Biochemist: The target is Phosphoenolpyruvate carboxykinase C-terminal P-loop domain-containing protein: MTKKRPEGKVINWKGEVWDPSMGDDKTPLAHPNSRFTVSVDQCPAKDPAWDDPNGVPISAIIFGGRRETTVPLVFQTKDWNHGVLVGATVASEKTAAAEGADVGQLRFDPFAMLPFAGYNMGDYFNHWLSMPDRVKDSSKLPKIFHVNWFRKDTEGKFMWPGFGENSRVLKWIVDRLEHPEDKNLYESTPIGFVPKPESLDLSGIENEVKGGVMEKLLKVDNESYLSEVGKARGYFERFGERFPAKLTKELDDLEYRLRRNEGI

The starting nanobody, numbered sequentially along its chain, is: QVQLQESGGGLVQAGGSLRLSCAASGSDSIFFAMDWDRQAPGKQRELVATIFDDGKTEYADSVKGRFTISRDNAKNTVYLQMNSLKPEDTAVYYCNAVDYLRPGKYIDYWGQGTQVTVSS

Structure prediction before any mutation:
């Protein structure tokens, strides 16, 4: 659809006939979030194994939510159970237009699955936590990461350029998977492994991330994260007696690390 | 009331050893964690060693391989065995015990401290 209104009858994205003679020049003819797909064959970086009928290994799981403060650009969890806690606490900040609530309140959406859960979420959490018991070598479980491209400065401007530049974060994740013993890639913090600023390839975006921006994007503020722990504890009360003791343990361990400033 | 009493500090020559003890009274239960912190004059307090309720131990890099934390549950006592002591280990050593009184109610208890002085 072009920006110009059609001069004749068309069928809009709802399947309704629109006609210039109706005098309606305000109803959108195309949905603002229209989606389309393209063949993977158009991707020059396609891995030849992408459609292997035996499947491909999953090396990483990446969670994320829209967080304007506190949550760093990226971090890796220490192990599977800590990763399950991070998945169970996925949250995005509510918008006033969509939620009718103050901006900055959290909408929790564990594993991005809450709208689809037709049964007790405690059983879903326990299923995730059972994975180490189902494998002979727990070191082969996927590594779990969290990303956040939505940090804002005090003026409300996004601190990270986003879009194609997010691939620089994905490269760091791959580097972590390929070089787990390279201590130049990360700093150990109470919430997990966070990139050292020099381990991210920032070539070509120096102007977008100057003035201490990367330090702020990667900083772990223990007091702010203790507030996150409190919100997560409050949220978890809704699951009652079926809530896994292992997740309570992970949350208690996180609180201890934050209060004692202990890395993983 | 929980009370922590440290003992075993003193003066020792570099390369020597000391064993600190921290006896807990006023609780029969195992704490979530017990740890040793130290504070040298003019410096910030630092976490030295931790023992958790499941027996896992953690150490600061500066003491790893030289210090060992352990616990005697029958005596409700935690120990810090300090070997190969250096003048840099000179500090007041504090015992800390951590528990949760209920979900989300973190609480800690501190001892009065014991002086360790390592002469060169």
């Amino acid at each position: 659809m072009t920006k110009k209104r059609p001069e004749g009858k068309v069928i809009n994205w709802k399947g309704e006939v629109w006609d210039p003679s109706m005098g309606d020049d305000k109803t959108p003819l195309a949905h603002p979030n229209s989606r389309f797909t393209v063949s993977v064959d158009q991707c020059p970086a396609k891995d030849p194994a992408w459609d292997d009928p035996n499947g491909v290994p999953i090396s990483a799981i990446i969670f994320g939510g829209r967080r304007e403060t506190t949550v760093p650009l990226v971090f890796q969890t220490k192990d599977w159970n800590h990763g399950v806690l991070v998945g169970a606490t996925v949250a995005s900040e509510k918008t006033a237009a969509a939620e009718g609530a103050d901006v900055g309140q959290l909408r929790f959406d564990p594993f991005a699955m809450l709208p689809f859960a037709g049964y007790n979420m405690g059983d879903y959490f326990n299923h995730w936590l059972s994975m180490p018991d189902r494998v002979k070598d727990s070191s082969k479980l996927p590594k779990i990461f969290h990303v956040n491209w939505f940090r804002k400065d005090t003026e409300g401007k996004f601190m990270w350029p986003g879009f194609g530049e997010n691939s620089r974060v994905l490269k760091w994740i791959v580097d972590r998977l390929e070089h787990p013993e390279d201590k130049n890639l990360y700093e150990s913090t109470p919430i997990g492994f966070v990139p050292k600023p020099e381990s991210l390839d920032l070539s070509g975006i120096e102007n977008e991330v100057k003035g201490g921006v990367m330090e702020k994007l990667l900083k772990v503020d223990n007091e702010s994260y203790l507030s996150e722990v409190g919100k997560a504890r409050g949220y978890f009360e809704r699951f009652g007696e079926r809530f896994p003791a292992k997740l309570t343990k992970e949350l208690d361990d996180l609180e201890y690390r934050l209060r004692r400033n202990e890395g993983i | 009331q929980v009370q922590l009493q440290e003992s075993g500090g003193g003066l020792v020559q570099a390369g020597g050893s000391l064993r600190l003890s921290c006896a807990a009274s006023g609780s029969d239960s195992i704490f979530f964690a017990m740890d040793w912190d130290r504070q040298a004059p003019g410096k910030q307090r630092e976490l030295v060693a931790t023992i958790f309720d499941d027996g896992k131990t953690e150490y600061a890099d500066s003491v790893k391989g030289r210090f060992t934390i352990s616990r005697d549950n029958a005596k409700n006592t935690v120990y810090l065995q300090m070997n190969s002591l250096k003048p840099e280990d000179t500090a007041v050593y504090y015992c800390n015990a951590v528990d949760y009184l209920r979900p989300g109610k973190y609480i800690d208890y501190w001892g009065q401290g014991t002086q360790v002085t390592v002469s060169s």

Structural biologist: All structures and outcomes here are computed, and none has been checked by experiment.

Biochemist: What does D54S do in the binder's CDR2?

Structural biologist: It ranks lower than the starting design. Serine removes a negative charge, but neither version has a reliable placement on the target, so contacts cannot explain the difference.

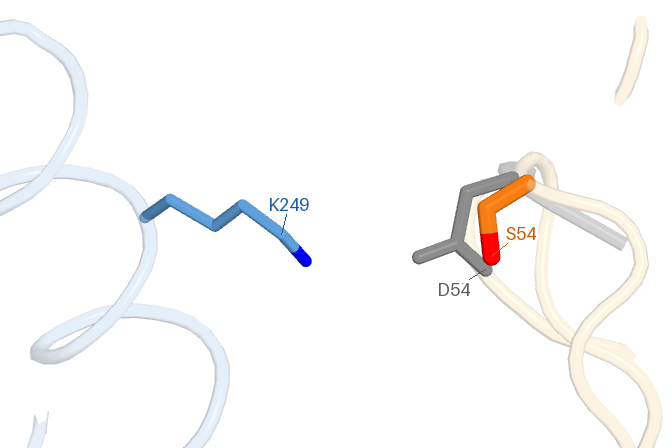
D54S near target K249, with the old side chain gray, the new one orange and target residues blue. Only one of the repeated predictions is pictured each time, with dashes for its possible hydrogen bonds; only those that persist from model to model count as bonds in the text.

Biochemist: And A33P/D35R in CDR1, combined with Y100G/G104S in CDR3?

Structural biologist: That comes out behind in the prediction. It stiffens CDR1, reverses a charge and alters the flexibility of CDR3, while the binding position remains uncertain.

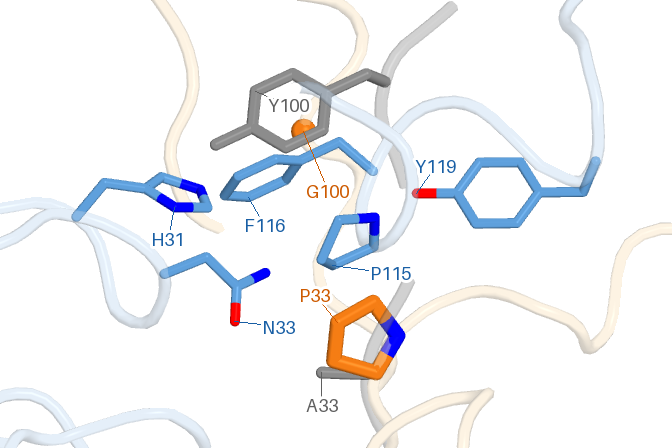
Y100G and A33P near target H31, N33, P115, F116 and Y119, with the old binder overlaid on the new pose.

Biochemist: How does D35V/F52Y fare?

Structural biologist: Predicted affinity is lower. Replacing an acid with valine and adding a hydroxyl to the CDR2 ring yields no dependable interface.

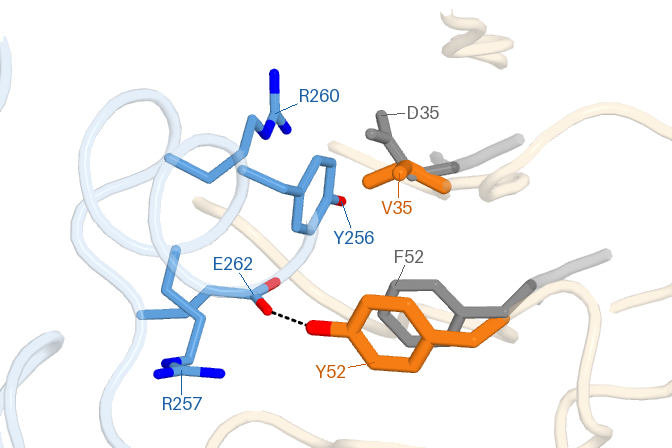
F52Y and D35V near target Y256, R257, R260 and E262.

Biochemist: What about D35M by itself?

Structural biologist: It is predicted to bind worse. Methionine is flexible and hydrophobic where aspartate is short and charged, but without a credible pose, the reason is unclear.

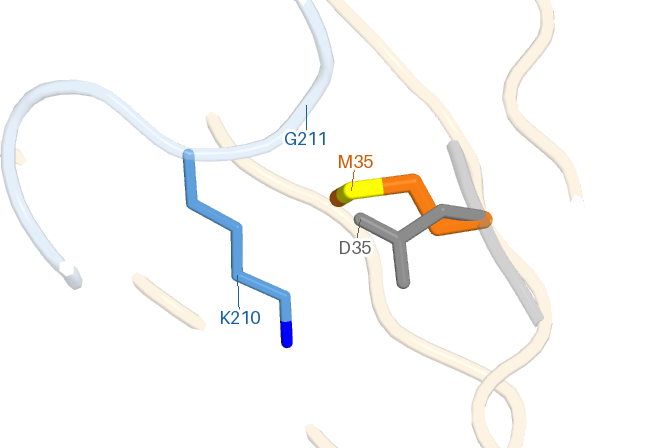
D35M near target K210 and G211, with the old binder overlaid on the new pose.

Biochemist: Next is A33L/Y100N.

Structural biologist: This pair ranks lower. CDR1 gains bulk and CDR3 loses an aromatic ring, with the nanobody still finding no definite site.

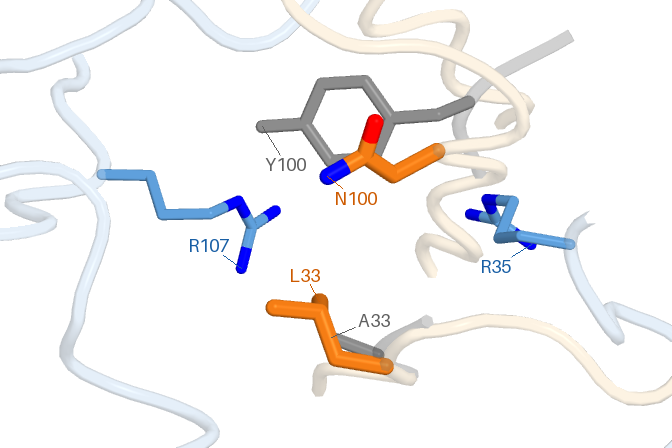
Y100N and A33L near target R35 and R107, with the old binder overlaid on the new pose.

Biochemist: What happens with F32Q/F52A?

Structural biologist: The variant comes out behind in the prediction, so the start remains the best design so far. Rings in CDR1 and CDR2 are removed, but there are no trustworthy contacts to compare.

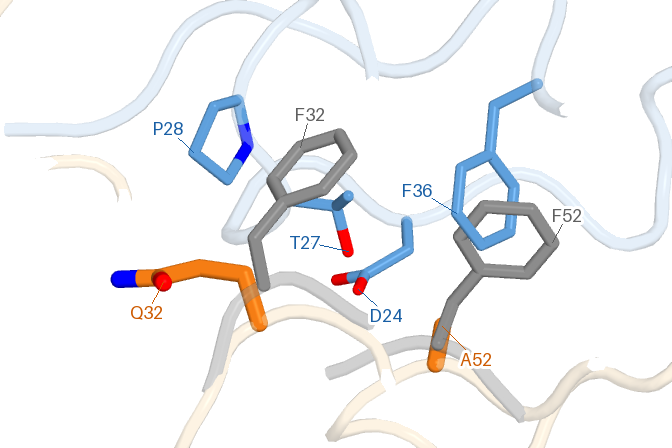
F32Q and F52A near target D24, T27, P28 and F36, with the old binder overlaid on the new pose.

Biochemist: And E58V, in CDR2?

Structural biologist: It is predicted to bind better and becomes the best design so far. The nanobody now settles against a helix and the following loop at the target's C-terminal end, with V58 resting on target E262. The original glutamate would plausibly repel that acid, whereas valine can lie against the side chain's carbon atoms.

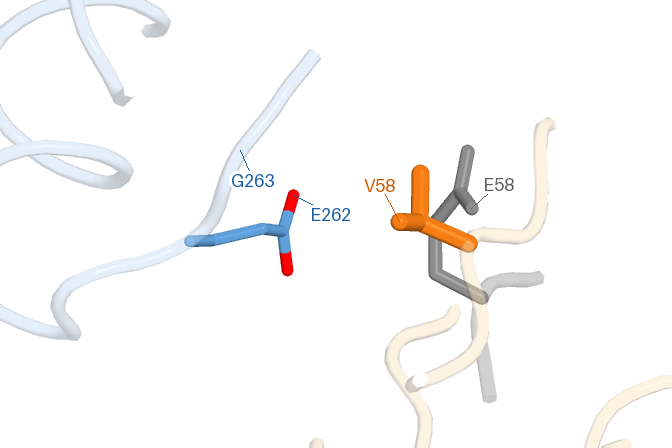
E58V near target E262 and G263.

Biochemist: From there, what does F52L/D54V/V58K/Y100V do?

Structural biologist: Predicted affinity is far lower, and the placement becomes unreliable. Before the change, binder F52 lies against target Y256, D54 grazes target K249, and V58 meets target E262. Binder Y100 nestles against target D252 and E255, hydrogen bonding to the former's backbone and to the latter. Losing the rings may be costly, but no substitution can be singled out.

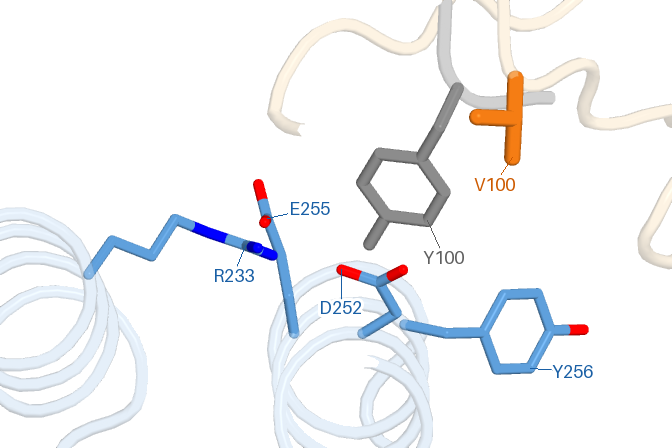
Y100V near target R233, D252, E255 and Y256, with the variant overlaid on the earlier pose.

Biochemist: How about D35T alone?

Structural biologist: It ranks lower than the E58V design and has no clear pose. Binder D35 forms a salt bridge with target R260 and a hydrogen bond to target Y256. Neutral threonine cannot supply that charge pairing, which this design appears to need.

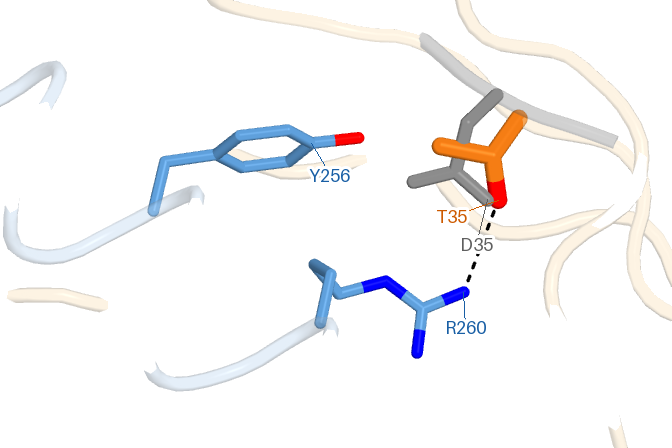
D35T near target Y256 and R260.

Biochemist: What comes of F32D/D35R/V98T/Y100E?

Structural biologist: It falls far behind in the prediction, with no dependable placement. Binder F32 originally covers target D252, D253 and Y256, and V98 also touches that tyrosine. The substitutions at 32 and 100 would put acids beside the target's acidic patch, while R35 would face target R260. Repulsion is a reasonable explanation, though the effects cannot be separated.

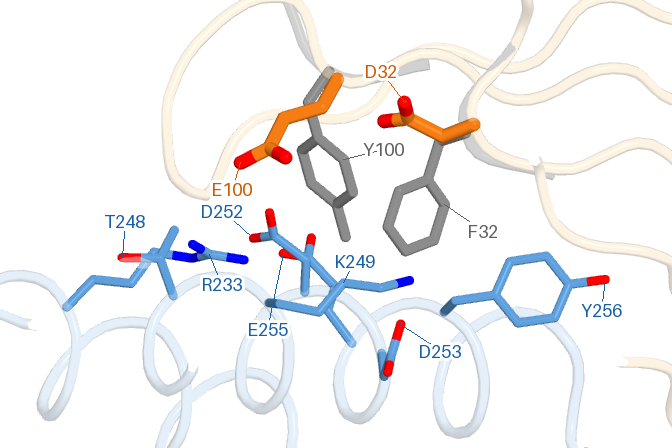
Y100E and F32D near target K249, D252, D253, E255 and Y256, with the variant overlaid on the earlier pose.

Biochemist: And D35T/F52W together?

Structural biologist: Predicted affinity is higher, and both are carried forward. Binder T35 hydrogen bonds to target R260 in place of the salt bridge. Where F52 meets only target Y256, W52 also spans target D253 and E262, hydrogen bonding to the glutamate. Binder T50 now touches E262 too, and the backbone of binder G104 bonds to target D252.

Since D35T alone ranks lower, tryptophan makes the difference, probably through its broader ring and its NH donor.

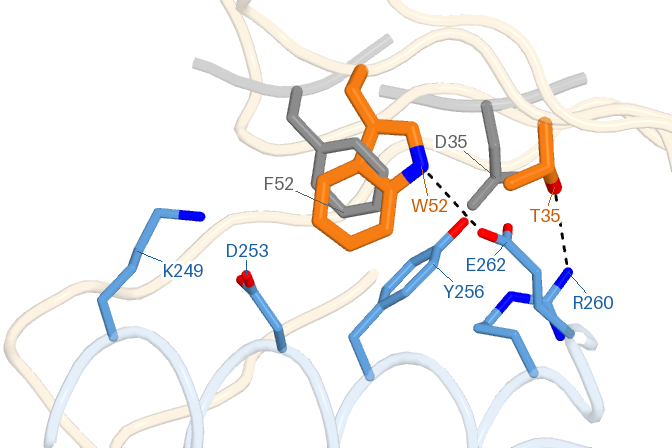
F52W and D35T near target K249, D253, Y256, R260 and E262.

Biochemist: What does M34R do in CDR1?

Structural biologist: It ranks far higher and is kept. Neither methionine nor arginine contacts the target consistently, so the effect seems indirect. Binder D108 gains a salt bridge with target R259, while binder T35 and W110 lose their contacts with target R260, and binder Y106 leaves target Y256. These shifts do not readily explain so large a gain.

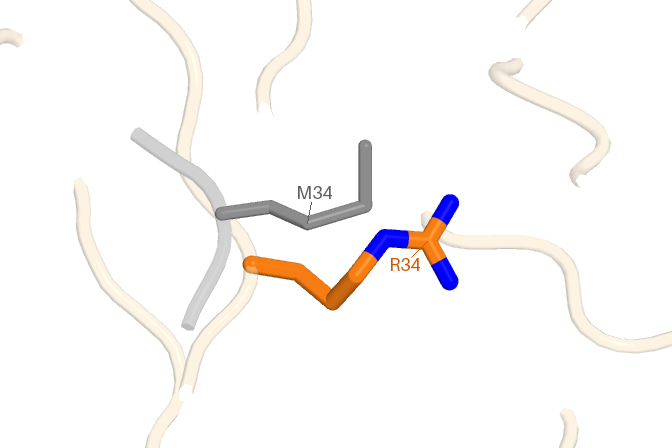
M34R, with no target residue close enough to be drawn.

Biochemist: Then there is P103Q/Y106E in CDR3.

Structural biologist: That is predicted to bind far worse than the M34R design, and its position becomes uncertain. Binder P103 sits against target T248, and Y106 against target R259. Glutamine may loosen the loop, and glutamate replaces a broad ring with a charge near an acidic stretch. Either could contribute.

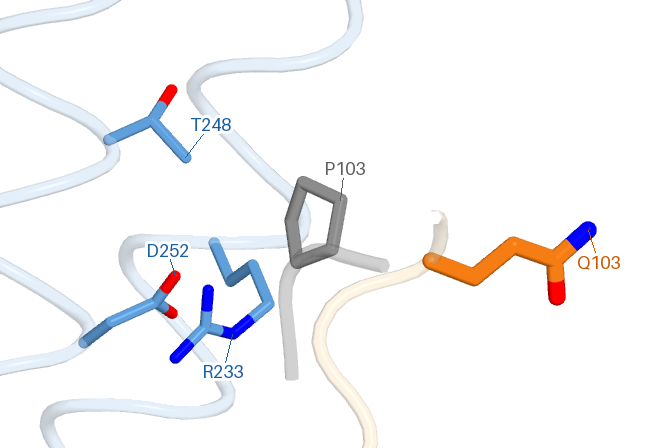
P103Q near target R233, T248 and D252, with the variant overlaid on the earlier pose.

Biochemist: How does G104S do alone?

Structural biologist: It comes out far behind in the prediction. Glycine's backbone hydrogen bond to target D252 gives way to a serine bond with target R233. Binder T35 and W110 regain target R260, but binder T50, P103 and D108 lose target E262, T248 and R259, respectively. Glycine may allow a loop shape that even a small side chain disturbs.

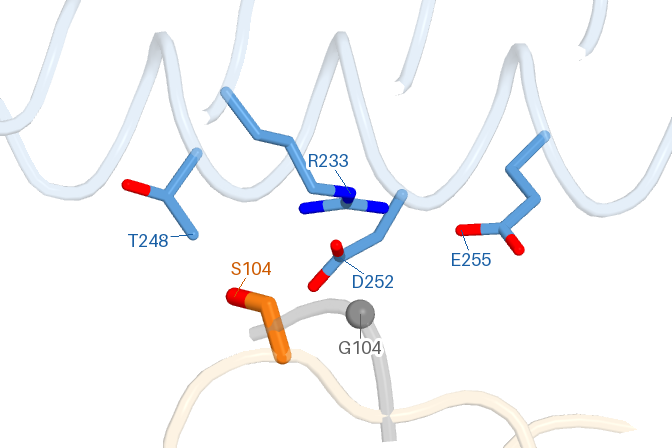
G104S near target R233, T248, D252 and E255.

Biochemist: What about F32Y/Y100R/L101P/R102S?

Structural biologist: It ranks higher than the M34R design, and all four substitutions stay. Binder Y32 keeps phenylalanine's packing against target K249 and Y256, while packing on target D252 and D253 gives way to hydrogen bonds with their backbones and with D253 itself.

Binder R100 gives up tyrosine's hydrogen bonds to target E255 and the D252 backbone, forming a salt bridge with D252 instead. Binder Y106 takes over those bonds, while binder A33 and T50 lose touch with target Y256. Positions 101 and 102 have no persistent target contact before or after. A better match to the acidic patch is plausible, but no single substitution can take the credit.

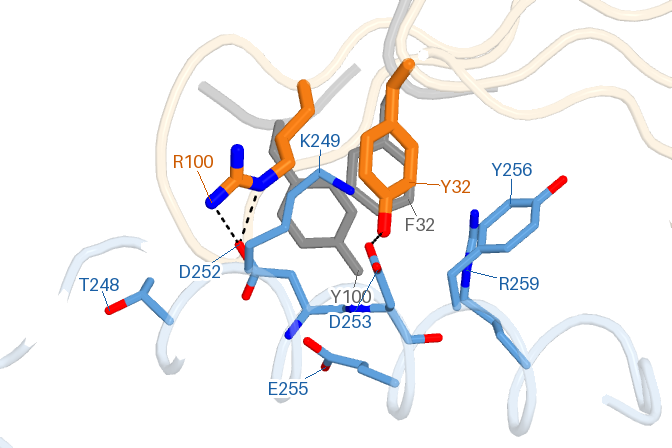
F32Y and Y100R near target K249, D252, D253, E255 and Y256.

Biochemist: Which design is best overall?

Structural biologist: The one carrying F32Y/M34R/D35T/F52W/V58 in place of E58, together with Y100R/L101P/R102S. It ranks far higher than the start and has a confidently predicted interface: QVQLQESGGGLVQAGGSLRLSCAASGSDSIFYARTWDRQAPGKQRELVATIWDDGKTVYADSVKGRFTISRDNAKNTVYLQMNSLKPEDTAVYYCNAVDRPSPGKYIDYWGQGTQVTVSS

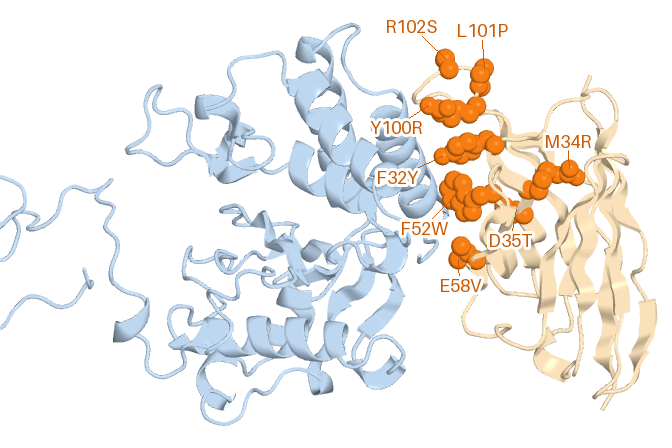
The final complex, with the target pale blue, the binder pale orange and side chains that differ from the start as orange spheres.

Biochemist: So what does this target want from a binder?

Structural biologist: The predictions favor covering target Y256 with aromatic and hydrophobic side chains, here binder Y32, W52 and V98, and offering hydrogen bond donors or positive charge to the surrounding acids. Binder Y32, R100, Y106 and the G104 backbone serve the target's D252, D253 and E255 patch. Binder T50 and W52 bond to target E262, with uncharged L47 and V58 alongside.

Binder acids suit the basic edges, where D53 pairs with target K249 and framework D37 with target R260. The predictions also favor keeping proline at binder position 103, glycine at 104 and arginine at 34, although the arginine's role is unexplained.

They disfavor glutamate at 58 and, less certainly because those substitutions come in groups, acids at 32, 100 or 106 and small replacements for the ring at 52. Like charges remain close between binder K56 and target K78, and between binder D61 and target E187, and whether relieving them helps is untested.